# Editing an antibody against tick LAMTOR5

An aspartate near the end of a helix, met by heavy-chain serines and a lysine, marks this antibody Fv's site on the Ragulator complex protein LAMTOR5 homolog of Ixodes scapularis.

Target: MEAPLVKCLDEILDSGAVGVICADKDGLALHSAGQVQLRAAGVITALASLAKQIDPSCDTTPTIHLESDSLDVYIQQKEQVSLAVYSTPKK

Starting antibody: VH: QVQLVQSGAEVKKPGASVKVSCKASGYTSTSKFIHWVRQAPGQGLEWMGYITLKSGVTKYNEKFKGKATMTSDTSASTAYMELSSLRSDDTAVYYCARGTYSSIFLFPYWGQGTTVTVSS VL: DIVMTQSPSTLSASVGDRVTITCKASQSIDNELAWYQQKPGKAPKLLISDATKLQSGVPSRFSGSGSGTEFTLTISSLQPDDFATYFCQQYYSLSATFGQGTKLEIK

A model of the two together, with the target as the first chain:
Amino acid sequence: MEAPLVKCLDEILDSGAVGVICADKDGLALHSAGQVQLRAAGVITALASLAKQIDPSCDTTPTIHLESDSLDVYIQQKEQVSLAVYSTPKK
Amino acid sequence: QVQLVQSGAEVKKPGASVKVSCKASGYTSTSKFIHWVRQAPGQGLEWMGYITLKSGVTKYNEKFKGKATMTSDTSASTAYMELSSLRSDDTAVYYCARGTYSSIFLFPYWGQGTTVTVSS
Amino acid sequence: DIVMTQSPSTLSASVGDRVTITCKASQSIDNELAWYQQKPGKAPKLLISDATKLQSGVPSRFSGSGSGTEFTLTISSLQPDDFATYFCQQYYSLSATFGQGTKLEIK
């Protein structure tokens, strides 16, 4: 078990996020918490990889922000790890 | 292990307010979403909203916005719910409940309930 | 909002009977449905999660089935301790919605 990773995800939930999932470069879930499905790990990783292709000259992967009526999802990839944070919509 | 202990029964007149507490205890490394659930006499269960104990982030069922105000005291591991401008149809048992690490809206843990009676 | 509808509202049965309680969701909730038992003056007790997963300490005579929009709680052979009110609850959305309850009474 990766104790520093678990603590980081707990802190994200402590901030009011309703779900969080972390995946490796191959889309395998490293850890998840809250209202989220493990099978989303592959989708999250694929989305982050595709987003990088929008501007290949940029050294940093863009942050993806998905908005819907019921849920906001923030996806960021860094150092071969993809993180998705699920939150209730802000108004 | 995990326990939720609520404050005692209250009898109030219409127009008053009441503040119910819910003290959480037990071992956990996860964020605590404390939910409030109402049960009017002879009626079913109605979810009112939640508060996160550490950050105080709330989400309300729209029906109870303006009626209920949720707060927390992180150092005491206690959530509070205040009901304002009480009416007789606010008479109910009010429960707190807590979800799990992986399912924040699944409730294996419940407080014992606080009866609030509003009568003229 | 996801509306949960239970049937029947009241069920009369005898010790030893097999009983079935049905819960319908207004939209698919996959398997994210819970069943609770509540006795007078007590908080609800979680019996089943994920539509079919029996909670620790719950007798094996309780079982759950269904997915999507239709779910069933079955008690295979009623015991005196089982006379109570039963609620279903969805936890698929970012809210909780309960069925109206089924009161199981002794005949």

However plausible, all structures and outcomes here are computed, not measured. Numbering runs sequentially along each chain. Antibody residues are marked heavy or light; all others are the target's. Each trial edits the reference, the best design so far.

## Heavy Tyr101Ile

Q: Heavy Tyr101, in CDR-H3, shares a backbone hydrogen bond with Gly34. Does an isoleucine variant hold on more tightly?

A: Seemingly not; its predicted grip loosens. No reliable pose emerges to explain why.

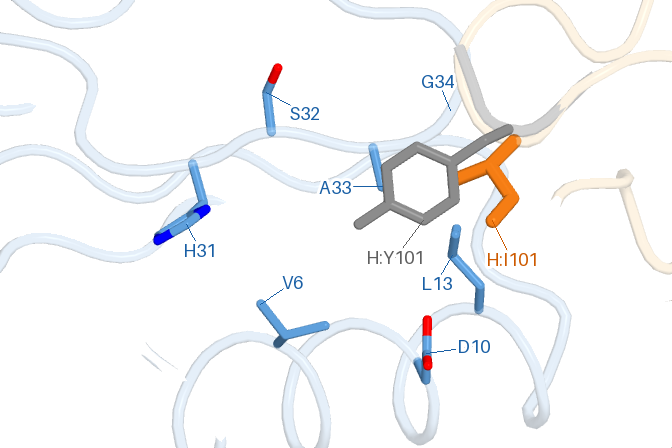
Heavy Tyr101Ile near Asp10 and Gly34, with the old side chain gray, the new orange and target residues blue. Throughout, dashed lines are the polar contacts of just the one model drawn; the description keeps to bonds found in a majority of the models.

## Heavy Phe33Pro/Tyr101Arg

Q: Heavy Phe33, in CDR-H1, grazes Leu13 and Ala17. How would binding shift with proline there and arginine replacing heavy Tyr101 beside Gly34?

A: It is predicted to weaken. The pose is uncertain; proline may distort the loop, but neither edit is isolated.

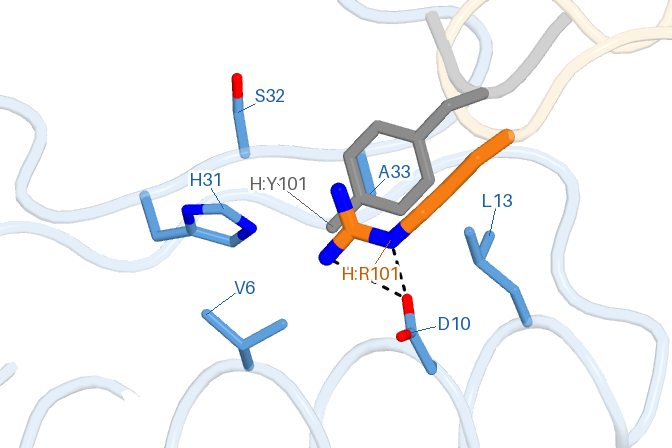
Heavy Tyr101Arg near Asp10 and Ala33.

## Heavy Lys32Arg/Tyr101Arg

Q: Heavy Lys32, in CDR-H1, lacks steady contact, while heavy Tyr101 bonds to Gly34. Does arginine at both impair binding?

A: No, predicted binding improves, and this becomes the reference. Heavy Arg32 forms a salt bridge with Asp14. Heavy Arg101 keeps the Gly34 bond, bridges to Asp10, lies against Ala33, and hydrogen-bonds to His31 and the Val6 and Ser32 backbones. Long, positive side chains probably suit this acidic helix face, though the edits share the credit.

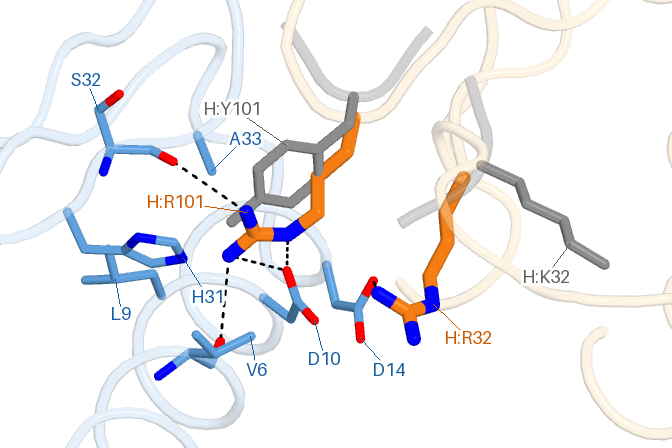
Heavy Lys32Arg/Tyr101Arg near Asp10 and Asp14.

## Heavy Thr52Ile / light Glu32Trp

Q: Heavy Thr52 (CDR-H2) skims Gly16, and light Glu32 (CDR-L1) skims Gln35 and Gln37. Do isoleucine and tryptophan, respectively, tighten the hold?

A: Seemingly not; the modelled grip loosens. Heavy Ile52 meets Asp14 and Gly16, but the tryptophan hardly engages. Heavy Lys54 loses its Asp14 salt bridge, though that alone need not explain the result.

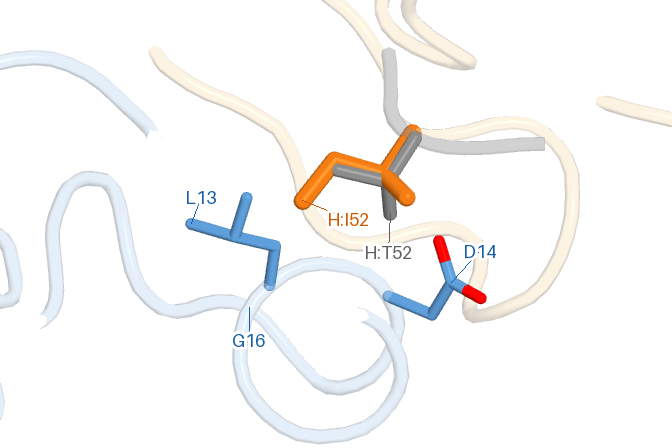
Heavy Thr52Ile near Asp14 and Gly16.

## Heavy Phe33Arg/Phe105Leu

Q: Heavy Phe33 rests on Val18, and heavy Phe105 (CDR-H3) brushes Gln35. How would binding shift with arginine and leucine there?

A: It is predicted to stay similar. The arginine hydrogen-bonds to the Leu13, Gly16 and Ala17 backbones, while the leucine stays peripheral. Lost contacts, including heavy Lys54's bridge, may offset the gain.

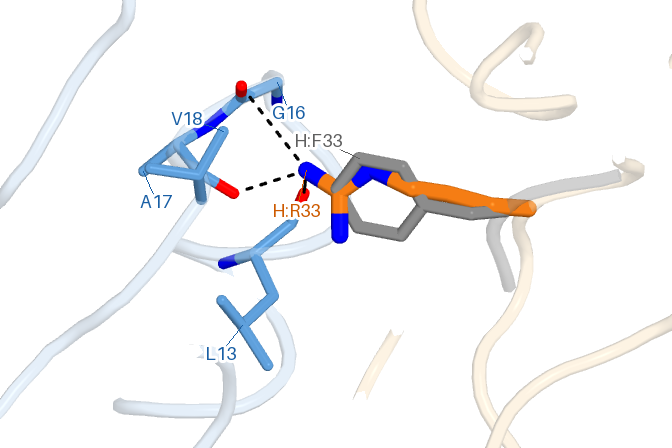
Heavy Phe33Arg near Leu13, Gly16 and Ala17.

## Heavy Pro108Tyr / light Glu32Trp

Q: Heavy Pro108 (CDR-H3) has no steady target partner, and light Glu32 grazes Gln35 and Gln37. Do these aromatic replacements impair binding?

A: Yes, predicted binding is slightly impaired. The tryptophan settles against both glutamines, while the tyrosine finds no partner. Losing proline's rigidity may unsettle the loop.

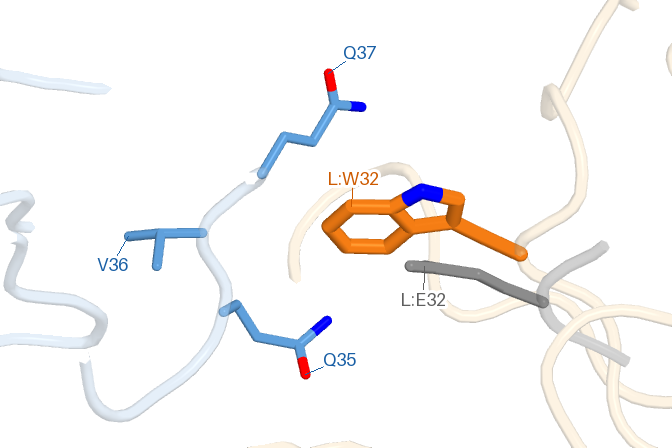
Light Glu32Trp near Gln35 and Gln37.

## Heavy Arg101Asn / light Leu94Phe

Q: Heavy Arg101 bridges to Asp10, and light Leu94 (CDR-L3) covers Val18 and Gln35. Does a variant with asparagine and phenylalanine hold more tightly?

A: Seemingly not; its predicted grip loosens greatly, leaving no dependable pose. Asparagine cannot form a salt bridge and phenylalanine may crowd Val18, so either could contribute.

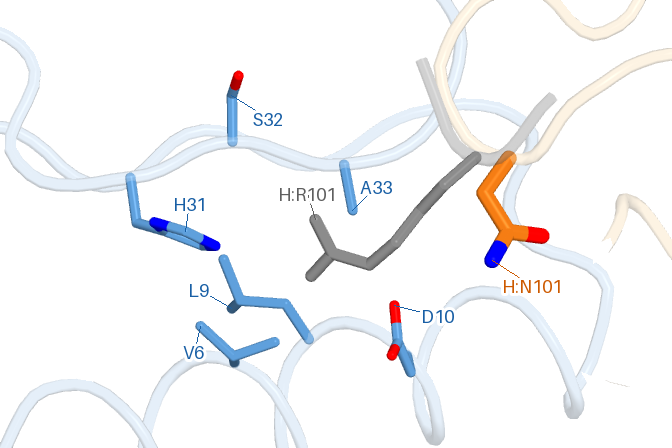
Heavy Arg101Asn near Asp10 and Ala33.

## Heavy Thr28Ser/Arg101Tyr / light Glu32Trp

Q: Heavy Thr28 (CDR-H1) makes no lasting contact, heavy Arg101 pairs with Asp10, and light Glu32 skims the glutamines. How would these edits shift binding?

A: It is expected to weaken. The pose is unresolved, but losing the arginine's contacts is a plausible cause.

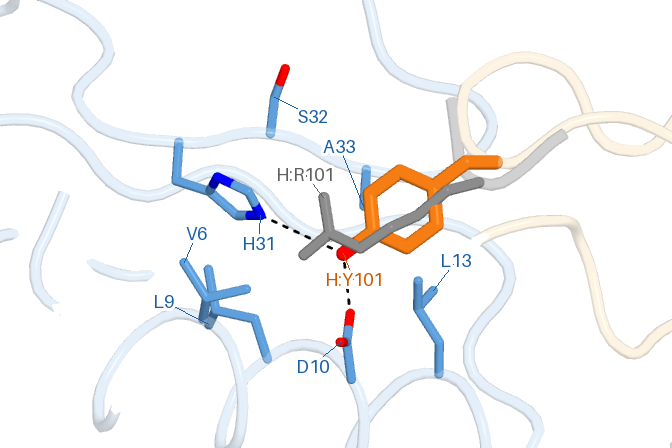
Heavy Arg101Tyr near Asp10 and Leu13.

## Heavy Tyr50Trp / light Tyr92His/Leu94Val

Q: Heavy Tyr50 (CDR-H2) brushes Val18 and Thr88, light Tyr92 (CDR-L3) brushes the glutamines, and light Leu94 covers Val18 and Gln35. Do these replacements impair binding?

A: No; predicted binding is left intact. The tryptophan lies against Gly16 and Val18, the valine against Val18 and Thr88, and the histidine remains marginal. One nonpolar covering for Val18 apparently substitutes for another.

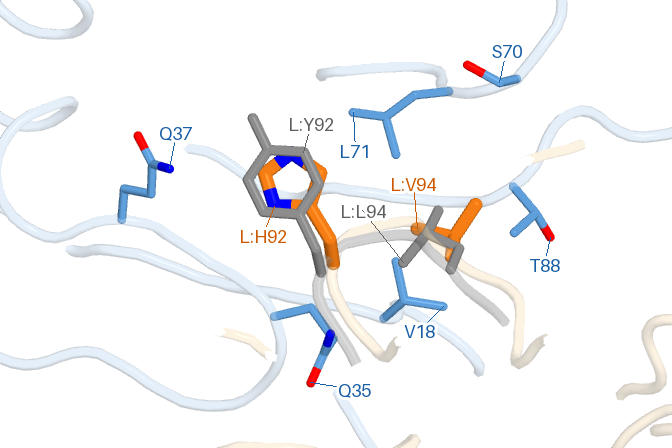
Light Tyr92His/Leu94Val near Val18, Gln35 and Thr88.

## Heavy Phe33Arg

Q: Heavy Phe33 sits against Val18. Does arginine alone tighten the hold?

A: Seemingly not; the modelled grip stays similar. The arginine bonds to the Leu13 and Ala17 backbones, but heavy Arg32 and heavy Lys54 lose their Asp14 bridges, suggesting an even trade.

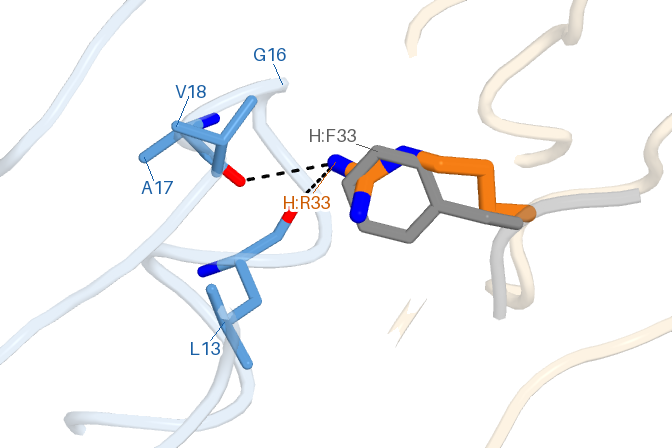
Heavy Phe33Arg near Leu13, Ala17 and Val18.

## Light Glu32Trp

Q: Light Glu32 only just reaches Gln35 and Gln37. How would binding shift with tryptophan alone?

A: The prediction hardly shifts. The ring leans on Gln35 and Val36, apparently adding little. This suggests that the earlier losses involving it depended on the accompanying edits.

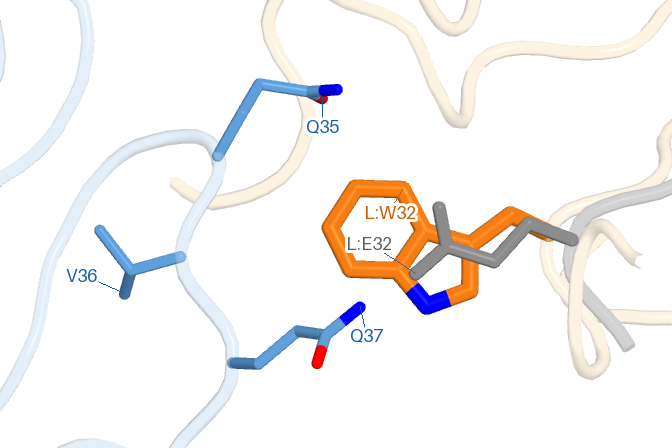
Light Glu32Trp near Gln35 and Val36.

## Heavy Thr52Val/Arg101Ile / light Glu32Trp

Q: Heavy Thr52 grazes Gly16, heavy Arg101 bridges to Asp10, and light Glu32 grazes the glutamines. Do these hydrophobic replacements impair binding?

A: No; computed binding is about the same, and the reference stays. The isoleucine loses Asp10 but keeps Ala33 and Gly34, the valine meets Asp14, and the tryptophan covers both glutamines. Added packing may compensate for the lost charge, which would explain why isoleucine alone fared worse in the starting antibody.

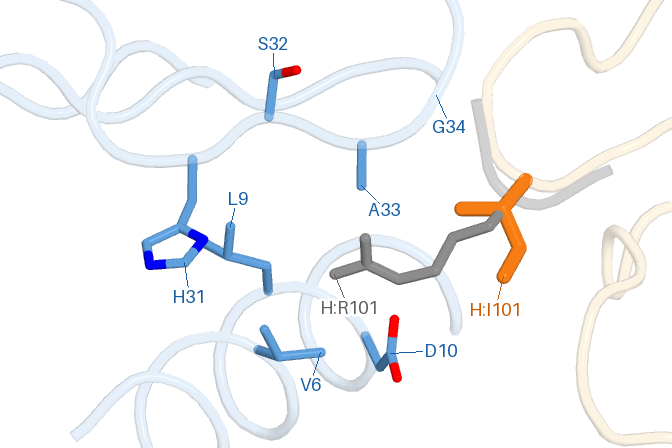
Heavy Arg101Ile near Asp10, Ala33 and Gly34.

## Heavy Phe33Arg/Thr52Ile/Gly99Ser

Q: Heavy Phe33 rests on Val18, heavy Thr52 skims Gly16, and heavy Gly99 (CDR-H3) lacks steady contact. Does this variant hold more tightly?

A: Seemingly yes; predicted binding improves, making it the reference. The arginine bonds to Ala17's backbone and the isoleucine presses on Asp14, although heavy Lys54 again loses its bridge. Neither edit brought a gain before, so they may cooperate, or the serine, which has no target partner, may shape the loop. The contacts do not settle this.

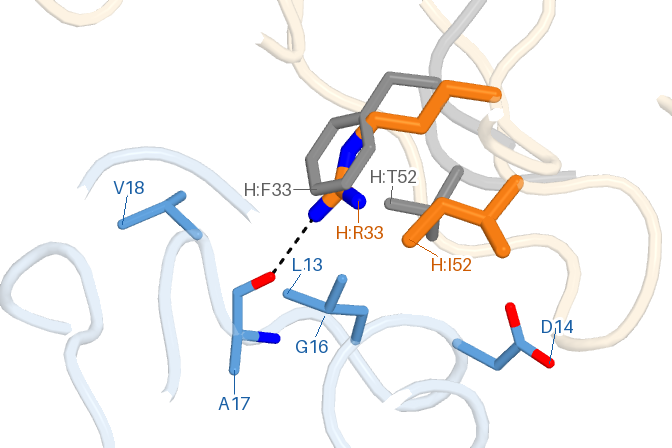
Heavy Phe33Arg/Thr52Ile near Asp14 and Ala17.

## Heavy Lys59Tyr

Q: Heavy Lys59, in CDR-H2, scarcely reaches Thr88. How would binding shift with tyrosine?

A: It is predicted to strengthen, and the edit joins the reference. The ring rests against Thr88, probably offering a broader, firmer surface than lysine. Elsewhere, heavy Arg33 bonds to Leu13's backbone, heavy Ile52 reaches Gly16, and light Asp30 bridges to Arg39.

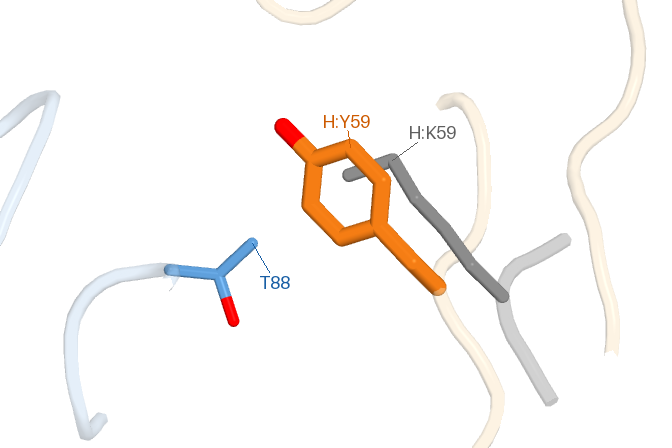
Heavy Lys59Tyr near Thr88.

## Heavy Arg32Tyr

Q: Heavy Arg32 forms a salt bridge with Asp14. Does tyrosine impair binding?

A: Yes, predicted binding is impaired. Tyrosine merely brushes Asp14. Heavy Ser31 and heavy Lys54 pick up that aspartate, but apparently cannot make up for the arginine and for contacts lost elsewhere.

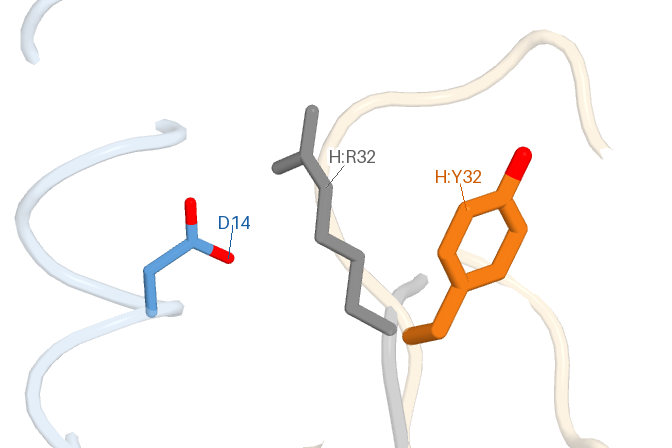
Heavy Arg32Tyr near Asp14.

## Heavy Tyr50Thr/Arg101Leu/Ile104Leu

Q: Heavy Tyr50 skims Gly16 and Val18, heavy Arg101 engages Asp10, Ala33 and Gly34, and heavy Ile104 (CDR-H3) covers Val18. Does this variant hold more tightly?

A: Seemingly not; its predicted grip loosens sharply, with no trustworthy pose. Removing the Asp10 bridge while reshaping the packing around Val18 may be too disruptive.

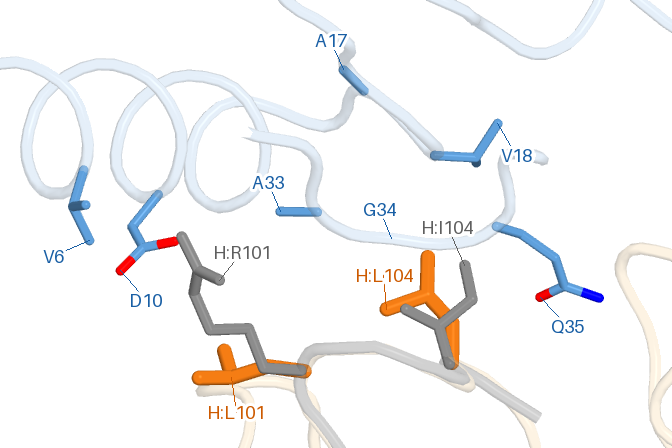
Heavy Arg101Leu/Ile104Leu near Asp10, Val18 and Gly34.

## What this target wants

The best design carries heavy Lys32Arg/Phe33Arg/Thr52Ile/Lys59Tyr/Gly99Ser/Tyr101Arg. It is predicted to bind far better than the start, with moderate confidence in its interface.

Final antibody: VH: QVQLVQSGAEVKKPGASVKVSCKASGYTSTSRRIHWVRQAPGQGLEWMGYIILKSGVTYYNEKFKGKATMTSDTSASTAYMELSSLRSDDTAVYYCARSTRSSIFLFPYWGQGTTVTVSS VL: DIVMTQSPSTLSASVGDRVTITCKASQSIDNELAWYQQKPGKAPKLLISDATKLQSGVPSRFSGSGSGTEFTLTISSLQPDDFATYFCQQYYSLSATFGQGTKLEIK

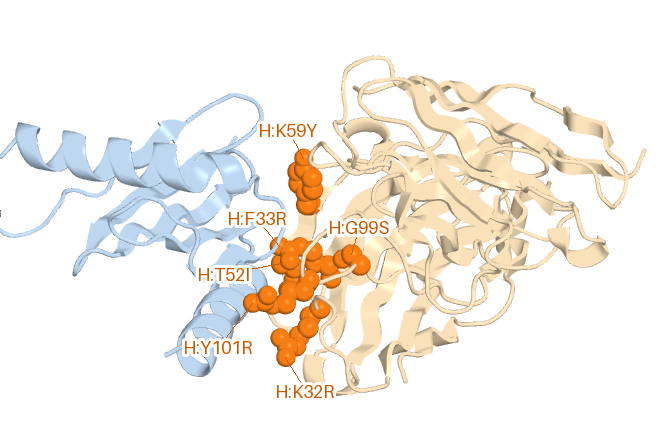
The final complex, with the target pale blue, the antibody pale orange and changed side chains as orange spheres.

The predictions favor arginines at heavy 32 and heavy 101, facing Asp14 and Asp10, and tyrosine at heavy 59 against Thr88. They favor heavy Arg33 bonding to target backbone, heavy Ile52 packing beside it and heavy Ser99 as a set. Nonpolar heavy Ile104 and light Leu94 cover Val18, while backbone bonds hold Gly34 and Gln35.

They discourage tyrosine at heavy 32 and, less certainly, proline at heavy 33. Replacing heavy Arg101 is tolerated only with isoleucine amid added packing, and tryptophan at light 32 adds contact without a predicted benefit.